# Reading a nanobody interface on an archaeal RNA-binding protein

The target is an RNA-binding protein from a Thermoprotei archaeon: MPKISKLWAEIEATVRIGKKGLSENIINEIKNQLKSRGVVKIKVLRNYAEATPNFDRFRFAEEIAEKTESVLLGVRGRCILLAEKKYALKLKPKSRKRRRR

The starting binder is a nanobody: EVQLVESGGGTVQPGGSLRLSCEVSGTNVRIHMAGWDRQAPGKQRELVATIYRKGSARYADSVKGRFAISRDKDKNTVYLEMNNLKPEDTAVYYCDVYTFDRGSPNASFSWGQGTQVTVSS

The two are predicted to dock like this:
């Protein structure tokens, strides 16, 4: 079972991005949760997605990962899962076997 | 399936330079993030450098100013230029990539078998 699928089930969305978008305050909040918890689930609210012309949830997720200096683990619907870099390293197999997928 | 071929390791004297290469093949998926990590004997694996899709890079403090990560989008290749090498840089260096297929809810990550870098006089 992939560890990422387990994180999706266990992690609650603790950051919400509404019509103010990806503000400096939201970026800092994401960074703080990554520092303290290692992982964060973000919900992009409908009011932001619908108000943004040509909204691309994958492109937006990549932008957040770059601005927060974190690892994008996944995108499901309007939810984004990010990990702090050291946490993401723990998700790799500890052996030298290559991971398939 | 993503496949990685690492090259460029070897033995150099302190102050020397090496250029590691990681050729990523076997997929049409996008490389979202790529990087190098390393593991010295008896130590935990550590992140060395990360490069994001748009080209921004991050480095471990211990290598900042000496190492440079880059990528060649045409060849799907990731590089690590290592300058002013020190004995403490001795480790197996692993290329890792995080790929994201828009048809999949999760990122996939892969890493190579590693390439040995030895810095000794």
């Amino acid at each position: 079972m992939p560890k990422i699928s387990k994180l999706w089930a266990e992690i609650e969305a603790t950051v919400r991005i509404g019509k103010k978008g990806l503000s400096e305050n939201i970026i800092n909040e994401i960074k703080n949760q990554l520092k303290s918890r290692g992982v964060v689930k973000i919900k992009v609210l409908r009011n932001y997605a619908e108000a943004t012309p040509n909204f691309d949830r994958f492109r937006f997720a990549e932008e957040i990962a770059e601005k927060t200096e974190s690892v994008l683990l996944g995108v499901r619907g309007r939810c984004i899962l990010l990990a702090e870099k050291k946490y993401a390293l723990k998700l790799k197999p500890k052996s030298r076997k290559r991971r398939r997928r | 399936e993503v496949q990685l071929v690492e090259s460029g390791g070897g033995t150099v004297q302190p102050g020397g330079s090496l250029r590691l290469s990681c050729e990523v093949s076997g997929t049409n998926v996008r490389i979202h993030m790529a990087g190098w990590d390393r593991q010295a004997p008896g130590k935990q694996r550590e992140l060395v450098a990360t490069i994001y899709r748009k080209g921004s890079a991050r480095y471990a403090d211990s290598v900042k100013g000496r190492f440079a990560i880059s990528r060649d989008k045409d060849k799907n290749t990731v590089y690590l230029e290592m300058n002013n090498l020190k004995p403490e840089d001795t480790a197996v260096y692993y290329c890792d990539v995080y790929t994201f297929d828009r048809g999949s809810p999760n990122a996939s990550f892969s890493w190579g078998q590693g390439t040995q870098v030895t810095v000794s006089s």

The site centres on a mostly nonpolar target strand, Val71 to Val75. On one side, a target helix presents Phe58, Arg59, Glu62 and Glu66. On the other, the target's stretch from Lys85 to Arg96 mixes basic and hydrophobic side chains.

Residues are numbered sequentially along each chain, without an antibody numbering scheme. All structures and binding effects here are computed, not measured.

## 1. A107S

The binder's Ala107, in CDR3, rests on target Leu73 and pairs with its backbone. What does adding a hydroxyl do?

Predicted binding is about the same, so the starting design remains the current lead. The pose shifts, and serine hydrogen-bonds to the Leu73 backbone, perhaps making up for the lost packing.

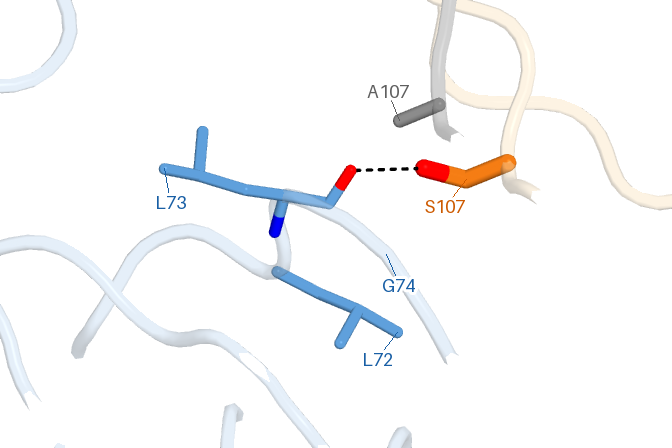
A107S beside target Leu72, Leu73 and Gly74, with the old side chain gray, the new one orange and target residues blue. Only one of the repeated predictions is pictured each time, with dashes for its possible hydrogen bonds; some don't hold up in repeat predictions, and the text doesn't count them.

## 2. Y52F and R58S

In CDR2, Tyr52 lies against target Glu66 and Glu69, while Arg58 forms a salt bridge with Glu69 but sits near the target's positive Lys85. What happens without the hydroxyl and the charge?

There is little change in predicted binding. Phenylalanine meets target Glu69, Ser70 and Lys85, and serine hydrogen-bonds to Lys85. Relief from repulsion may offset the lost bridge.

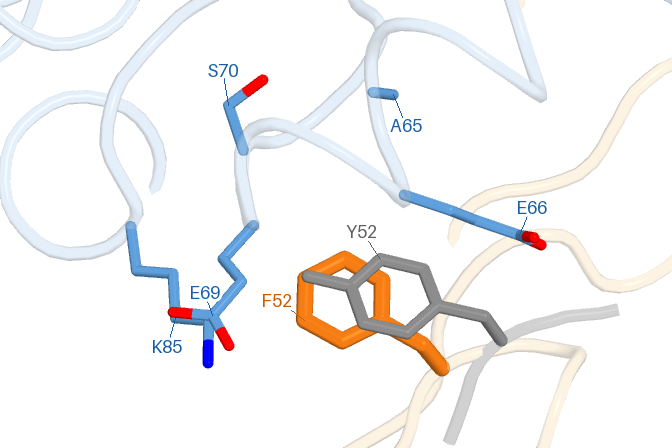
Y52F with target Glu66, Glu69, Ser70 and Lys85.

## 3. M33R and T50I

Met33 in CDR1 contacts target Val71, and Thr50 in CDR2 grazes target Lys85. How do arginine and isoleucine fare here?

Predicted binding is weaker. The binder cannot be placed reliably, so contacts offer no explanation, though a charge may be poorly suited to the nonpolar surface at Val71.

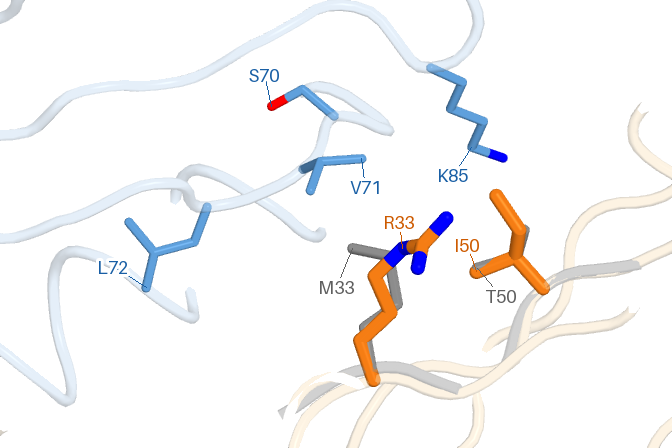
M33R and T50I laid onto the earlier pose, near target Val71 and Lys85.

## 4. Y52K and F109Y

Binder Tyr52 faces target Glu66 and Glu69, and Phe109 in CDR3 leans on target Leu91 and Lys92. What follows from a lysine at the first and an added hydroxyl at the second?

Predicted binding holds level. Lysine contacts Glu66 and hydrogen-bonds to the target backbone at Ala65 and Ser70. Tyrosine sits on target Lys92 and Pro93, plausibly preserving the ring's role.

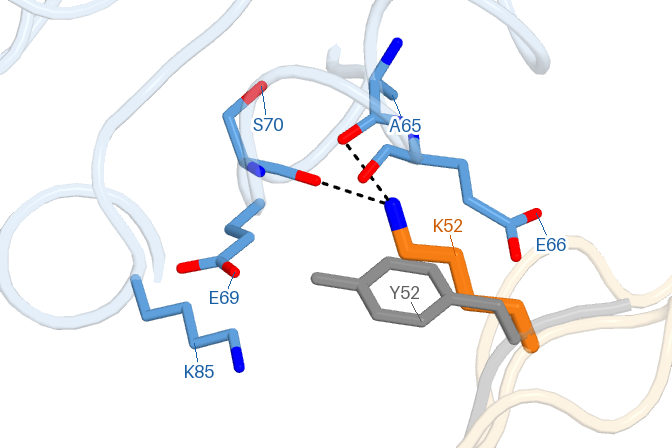
Y52K with target Ala65, Glu66, Glu69 and Ser70.

## 5. Y52W and R58Q

Both Tyr52 and Arg58 of the binder touch target Glu69. What if the ring grows and the arginine becomes a neutral amide?

Predicted binding is stronger, and this design becomes the current lead. In a shifted pose, tryptophan lies on target Lys85 and Leu89, while glutamine only brushes Leu89. Binder Met33 moves from target Val71 to Ala88 and Leu89, and binder Thr50 also reaches Leu89. Covering this leucine is a likely benefit, though neither substitution can take sole credit.

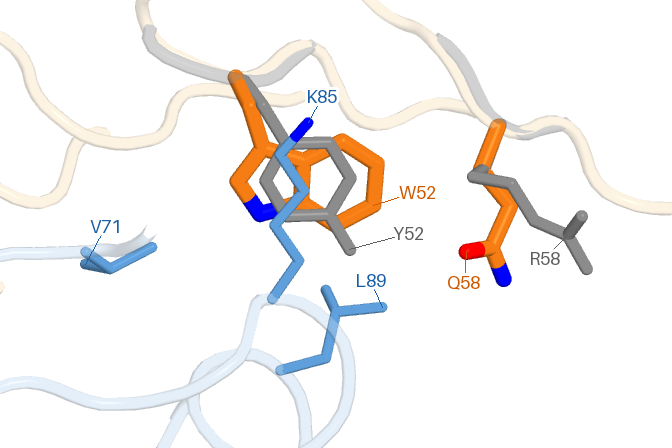
Y52W and R58Q near target Val71, Lys85 and Leu89, with the old binder laid onto the new pose.

## 6. H32Q and R102W

His32 in CDR1 touches target Leu72. Arg102 in CDR3 pairs with target Asp56 and rests on target Phe58. How do glutamine and tryptophan compare?

Together they give stronger predicted binding, and both are carried forward. Glutamine hydrogen-bonds to target Glu62, and tryptophan spreads across Phe58, Arg59 and Glu62 of the target helix. Broader packing and the new bond may outweigh the lost salt bridge.

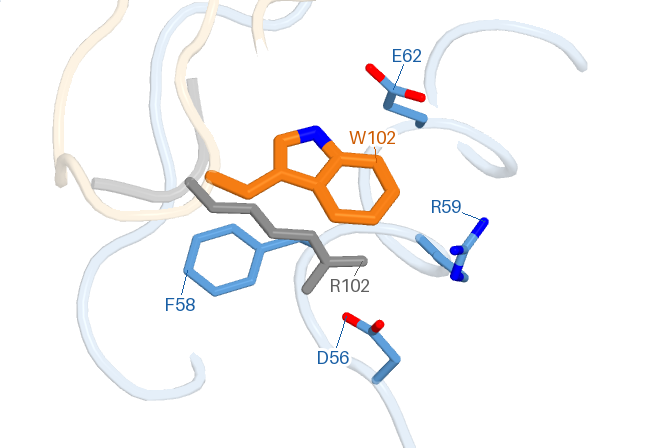
R102W with target Asp56, Phe58, Arg59 and Glu62.

## 7. P105S

Pro105 in CDR3 makes a backbone hydrogen bond with target Val75 and contacts target Arg76. What does a more flexible serine do?

This substitution alone makes predicted binding stronger and joins the current lead. Serine merely skims target Arg57, Phe58 and Val75, so its own contacts do not explain the gain. Elsewhere, binder Gln32 reaches target Leu72, and binder Tyr98 hydrogen-bonds to the backbone of target Leu73, while some other contacts lapse. Removing proline may let the loop settle more comfortably.

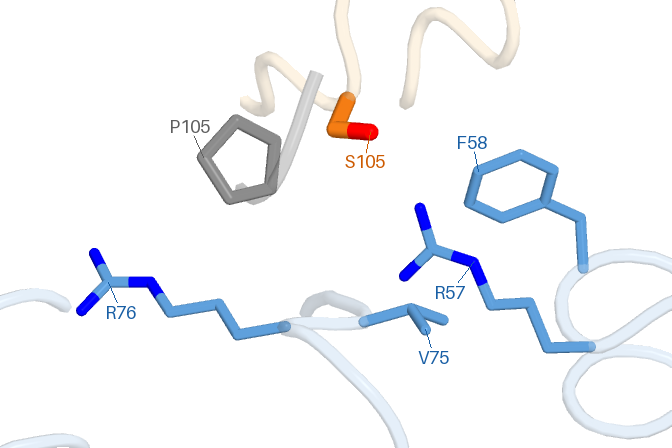
P105S with target Arg57, Phe58, Val75 and Arg76.

## 8. Q58N and N106E

Binder Gln58 lightly touches target Lys86 and Leu89, and Asn106 in CDR3 now has no lasting partner. Do a shorter amide and a new acid matter at such positions?

Predicted binding is much weaker, although glutamate forms a salt bridge with target Arg76. Asparagine grazes target Lys85, binder Trp52 leaves Leu89, and binder Met33 leaves target Ala88. That lost packing may contribute.

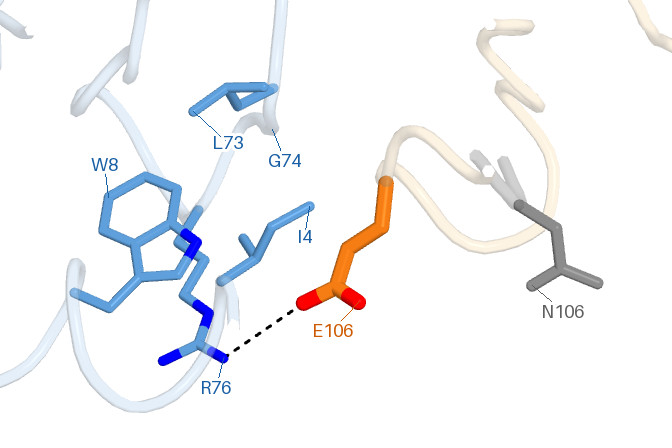
N106E near target Trp8 and Arg76, with the old binder laid onto the new pose.

## 9. V29G and N106E

Neither Val29 in CDR1 nor Asn106 in CDR3 holds a steady contact with the target. What happens when glycine accompanies the glutamate?

The result is far weaker predicted binding. Glutamate bonds to target Trp8 and Arg76, yet binder Phe109 loses target Leu91. Glycine might loosen CDR1, but the contacts do not clearly explain so large a drop.

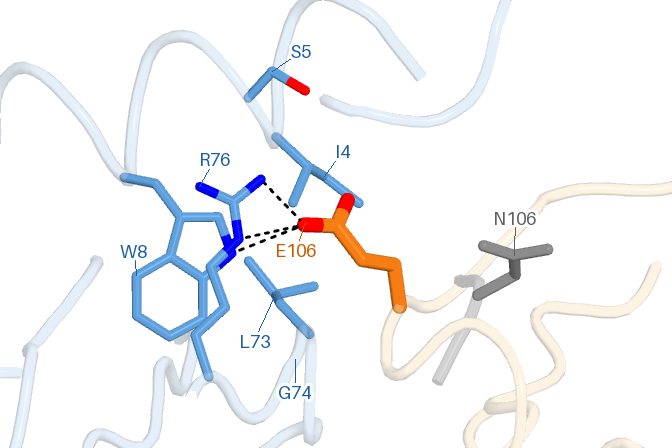
N106E with target Ile4, Trp8 and Arg76.

## 10. Q58N and F109M

Binder Phe109 covers target Leu91, Lys92 and Pro93, while binder Gln58 skims target Lys86 and Leu89. What comes of exchanging the ring for methionine and shortening the amide?

Predicted binding weakens sharply. The pose shifts, asparagine hydrogen-bonds to target Glu69, and methionine keeps only Pro93. Binder Gln32 and Arg53 also lose their bonds to target Glu62. A flexible chain may seat the binder less well than a flat ring.

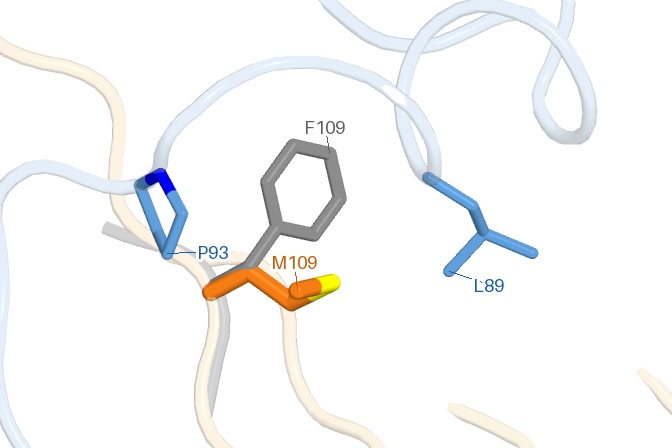
F109M near target Leu89 and Pro93, with the old binder laid onto the new pose.

## 11. Q32H and R53V

Target Glu62 takes a hydrogen bond from binder Gln32 and a salt bridge from Arg53 in CDR2. What if histidine returns and valine replaces the arginine?

This design is predicted to bind much more weakly. Histidine still bonds to Glu62 and touches target Leu72, but valine finds no steady partner. The missing arginine contacts are a possible cause, though the two effects are not separated.

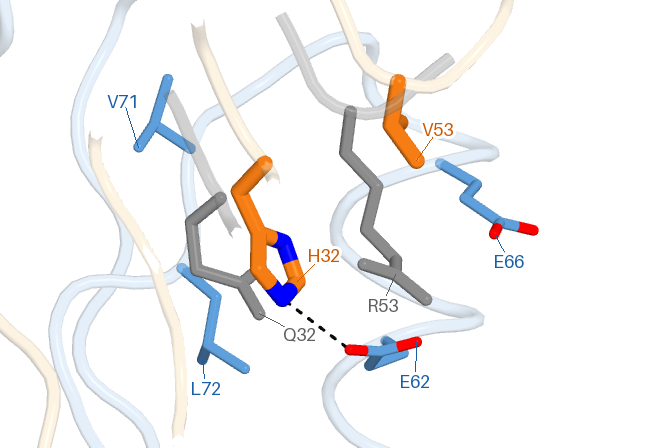
Q32H and R53V with target Glu62, Glu66 and Leu72.

## 12. M33S and Q58N

Binder Met33 nestles against target Ala88 and Leu89, with binder Gln58 at the edge of that patch. What does shortening both do?

It weakens predicted binding. Neither new side chain keeps a contact, the pose shifts, and binder Thr50 also comes off Leu89. The smaller, polar pair probably leaves this hydrophobic patch less covered.

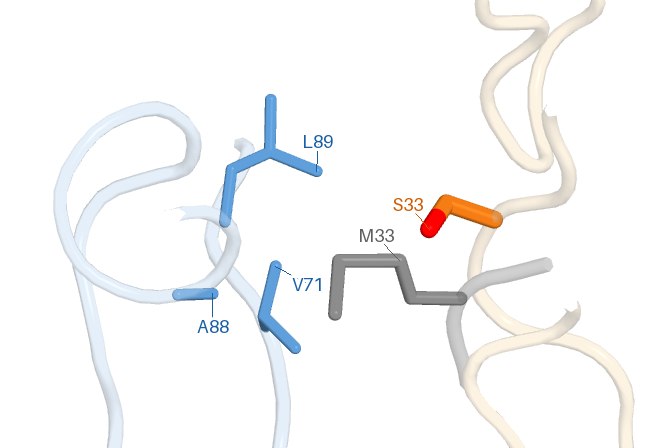
M33S with target Val71, Ala88 and Leu89.

## 13. R53Y and Y98M

Binder Arg53 pairs with target Glu62. Tyr98 in CDR3 contacts target Ile4 and Leu73 and hydrogen-bonds to the latter's backbone. How do tyrosine and methionine serve in their places?

Predicted binding comes out weaker. Tyrosine just reaches target Glu66, and methionine settles on target Val71. Lost bonds to Glu62 and thinner packing on target Ala88 and Leu89 may share the blame.

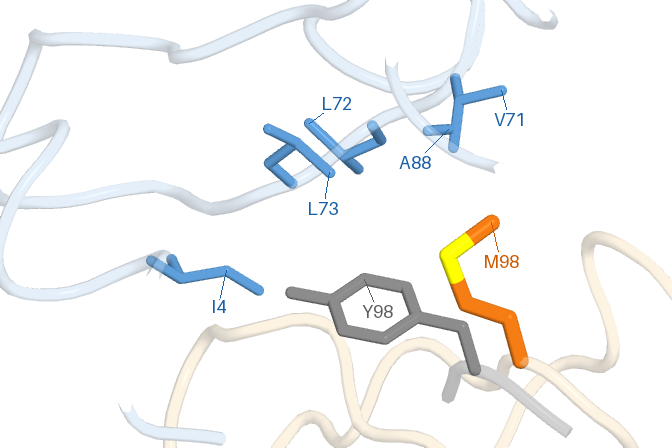
Y98M with target Ile4, Val71 and Leu73.

## 14. W52Y and F109D

Binder Trp52 lies on target Lys85 and Leu89, and binder Phe109 on target Leu91 through Pro93. What about restoring tyrosine and placing an acid near target Lys92?

Predicted binding is far weaker, and no reliable pose emerges. One inference is that a potential charge pair cannot replace aromatic packing, which both substitutions could reduce.

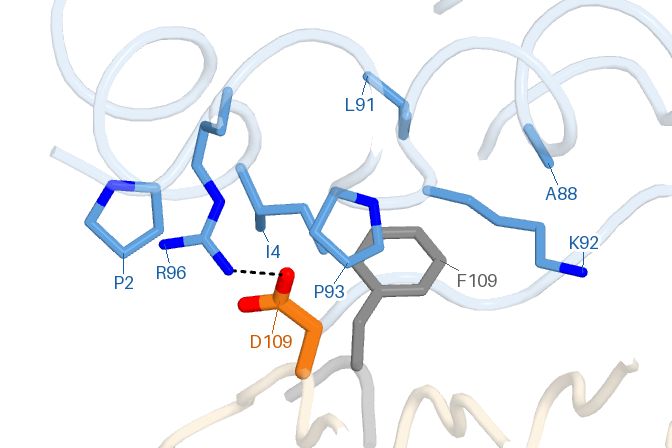
F109D with target Leu91, Lys92, Pro93 and Arg96.

## 15. N106E

Binder Asn106 has no persistent target contact in the current lead. What does glutamate do by itself?

On its own, it gives weaker predicted binding. It has no steady partner either, so contacts do not explain the loss. The charge may alter the loop's preferred shape, and it may have contributed to the drops in designs 8 and 9.

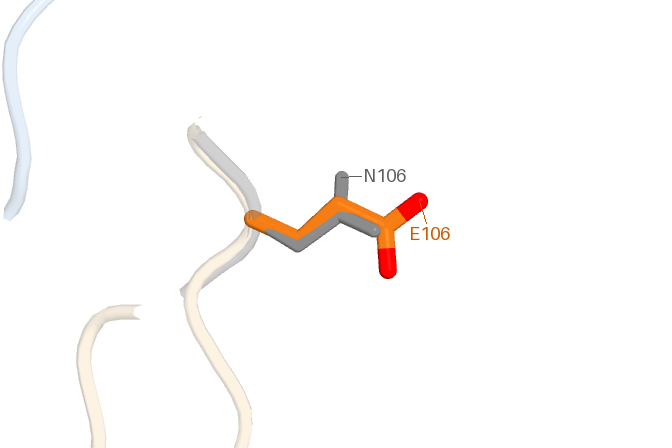
N106E, with no target residue close enough to be drawn.

## 16. R53W and F100N

Binder Arg53 bridges to target Glu62, and Phe100 in CDR3 sits on target Phe58, Gly74 and Val75. What if the first gains a ring and the second loses one?

Binding is predicted to be weaker. Tryptophan touches Glu62 without a salt bridge, and asparagine hydrogen-bonds to the backbone of target Leu72. That bond probably cannot repay the lost nonpolar packing and charge pairing.

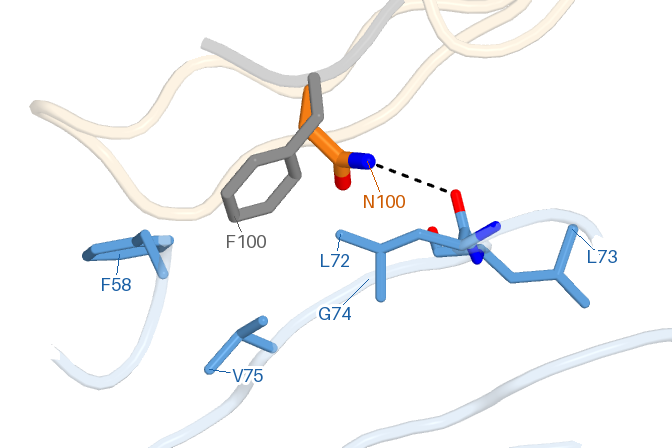
F100N with target Phe58, Leu72, Gly74 and Val75.

## 17. Y98V

Binder Tyr98 reaches target Ile4 and hydrogen-bonds to the backbone of target Leu73. How does a small, branched valine compare?

Predicted binding is essentially unchanged, and the current lead stays. Valine only brushes target Val71. Binder Gln32 and Phe100 gain contacts with target Leu72, and binder Lys54 pairs with target Glu66, which may compensate.

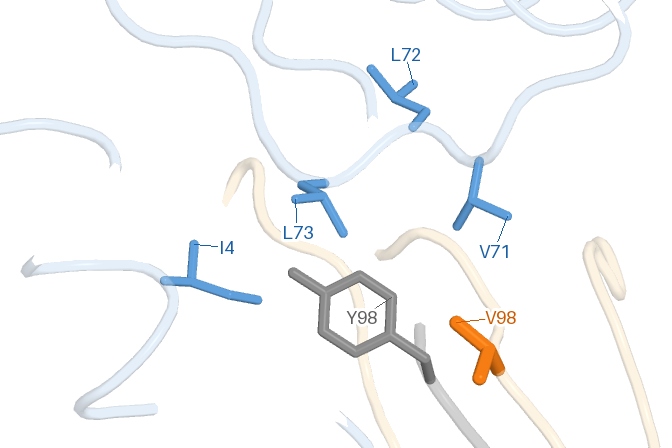
Y98V with target Ile4, Val71, Leu72 and Leu73.

## 18. Q32I and F109Q

Binder Gln32 bonds to target Glu62, while binder Phe109 rests along target Leu91 through Pro93. What happens when the polar position turns nonpolar, and the nonpolar one polar?

Much weaker predicted binding follows. There is no dependable pose to inspect, but isoleucine cannot make the side-chain hydrogen bond and glutamine lacks the ring, so either could be responsible.

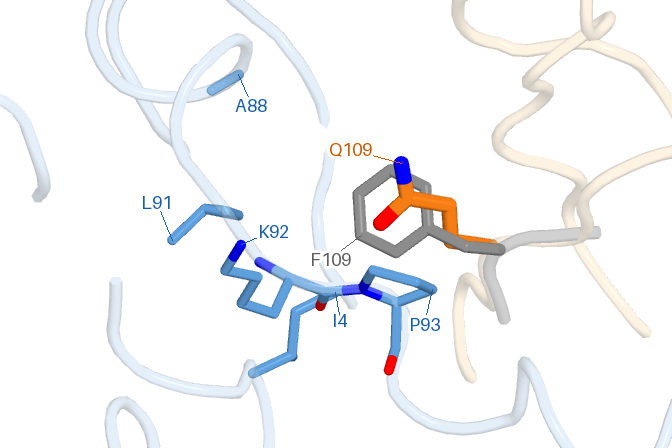
F109Q with target Leu91, Lys92 and Pro93.

## 19. R53N and D96V

Binder Arg53 forms a salt bridge with target Glu62, and framework Asp96 forms another with target Lys92. What does neutralizing both do?

Predicted binding stays about level, and the design is not carried forward. Asparagine grazes target Glu66, and valine grazes Lys92. A new bridge from binder Arg30 to Glu66 may compensate, and the result cautions against blaming earlier losses on Arg53 alone.

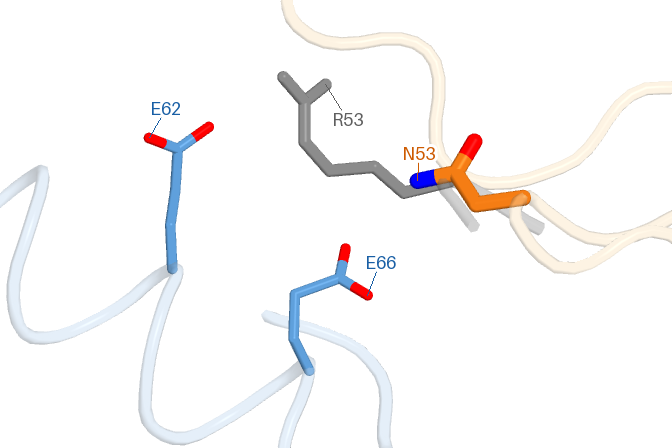
R53N with target Glu62 and Glu66.

## What this target wants

The overall best is design 7, carrying H32Q, Y52W, R58Q, R102W and P105S: EVQLVESGGGTVQPGGSLRLSCEVSGTNVRIQMAGWDRQAPGKQRELVATIWRKGSAQYADSVKGRFAISRDKDKNTVYLEMNNLKPEDTAVYYCDVYTFDWGSSNASFSWGQGTQVTVSS

Its predicted binding is far stronger than that of the start, and its interface is modelled with moderate confidence.

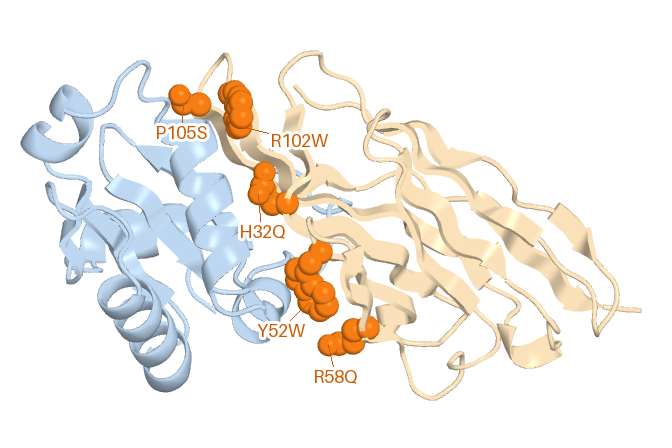
The whole final complex, with the target pale blue, the binder pale orange and side chains that differ from the start as orange spheres.

The predictions favor broad hydrophobic contact on both sides of the target strand. Binder Trp52, Met33 and Thr50 gather around target Leu89, while binder Phe100 and Trp102 cover target Phe58. Binder position 109 appears to need an aromatic ring against target Lys92 and Pro93. Most of this evidence comes from paired substitutions, so individual credit is uncertain.

Among the binder's polar residues, the predictions favor glutamine at 32 facing target Glu62, glutamine at 58 and serine over proline at 105. The salt bridges from binder Arg53 and Asp96 appear replaceable in some settings, as does the ring of binder Tyr98.

They disfavor glutamate at binder position 106, and designs with arginine or serine at 33, asparagine at 58, or no ring at 100 or 109. In these models, a new hydrogen bond or salt bridge is no assurance of stronger binding, especially when hydrophobic cover is lost along the way.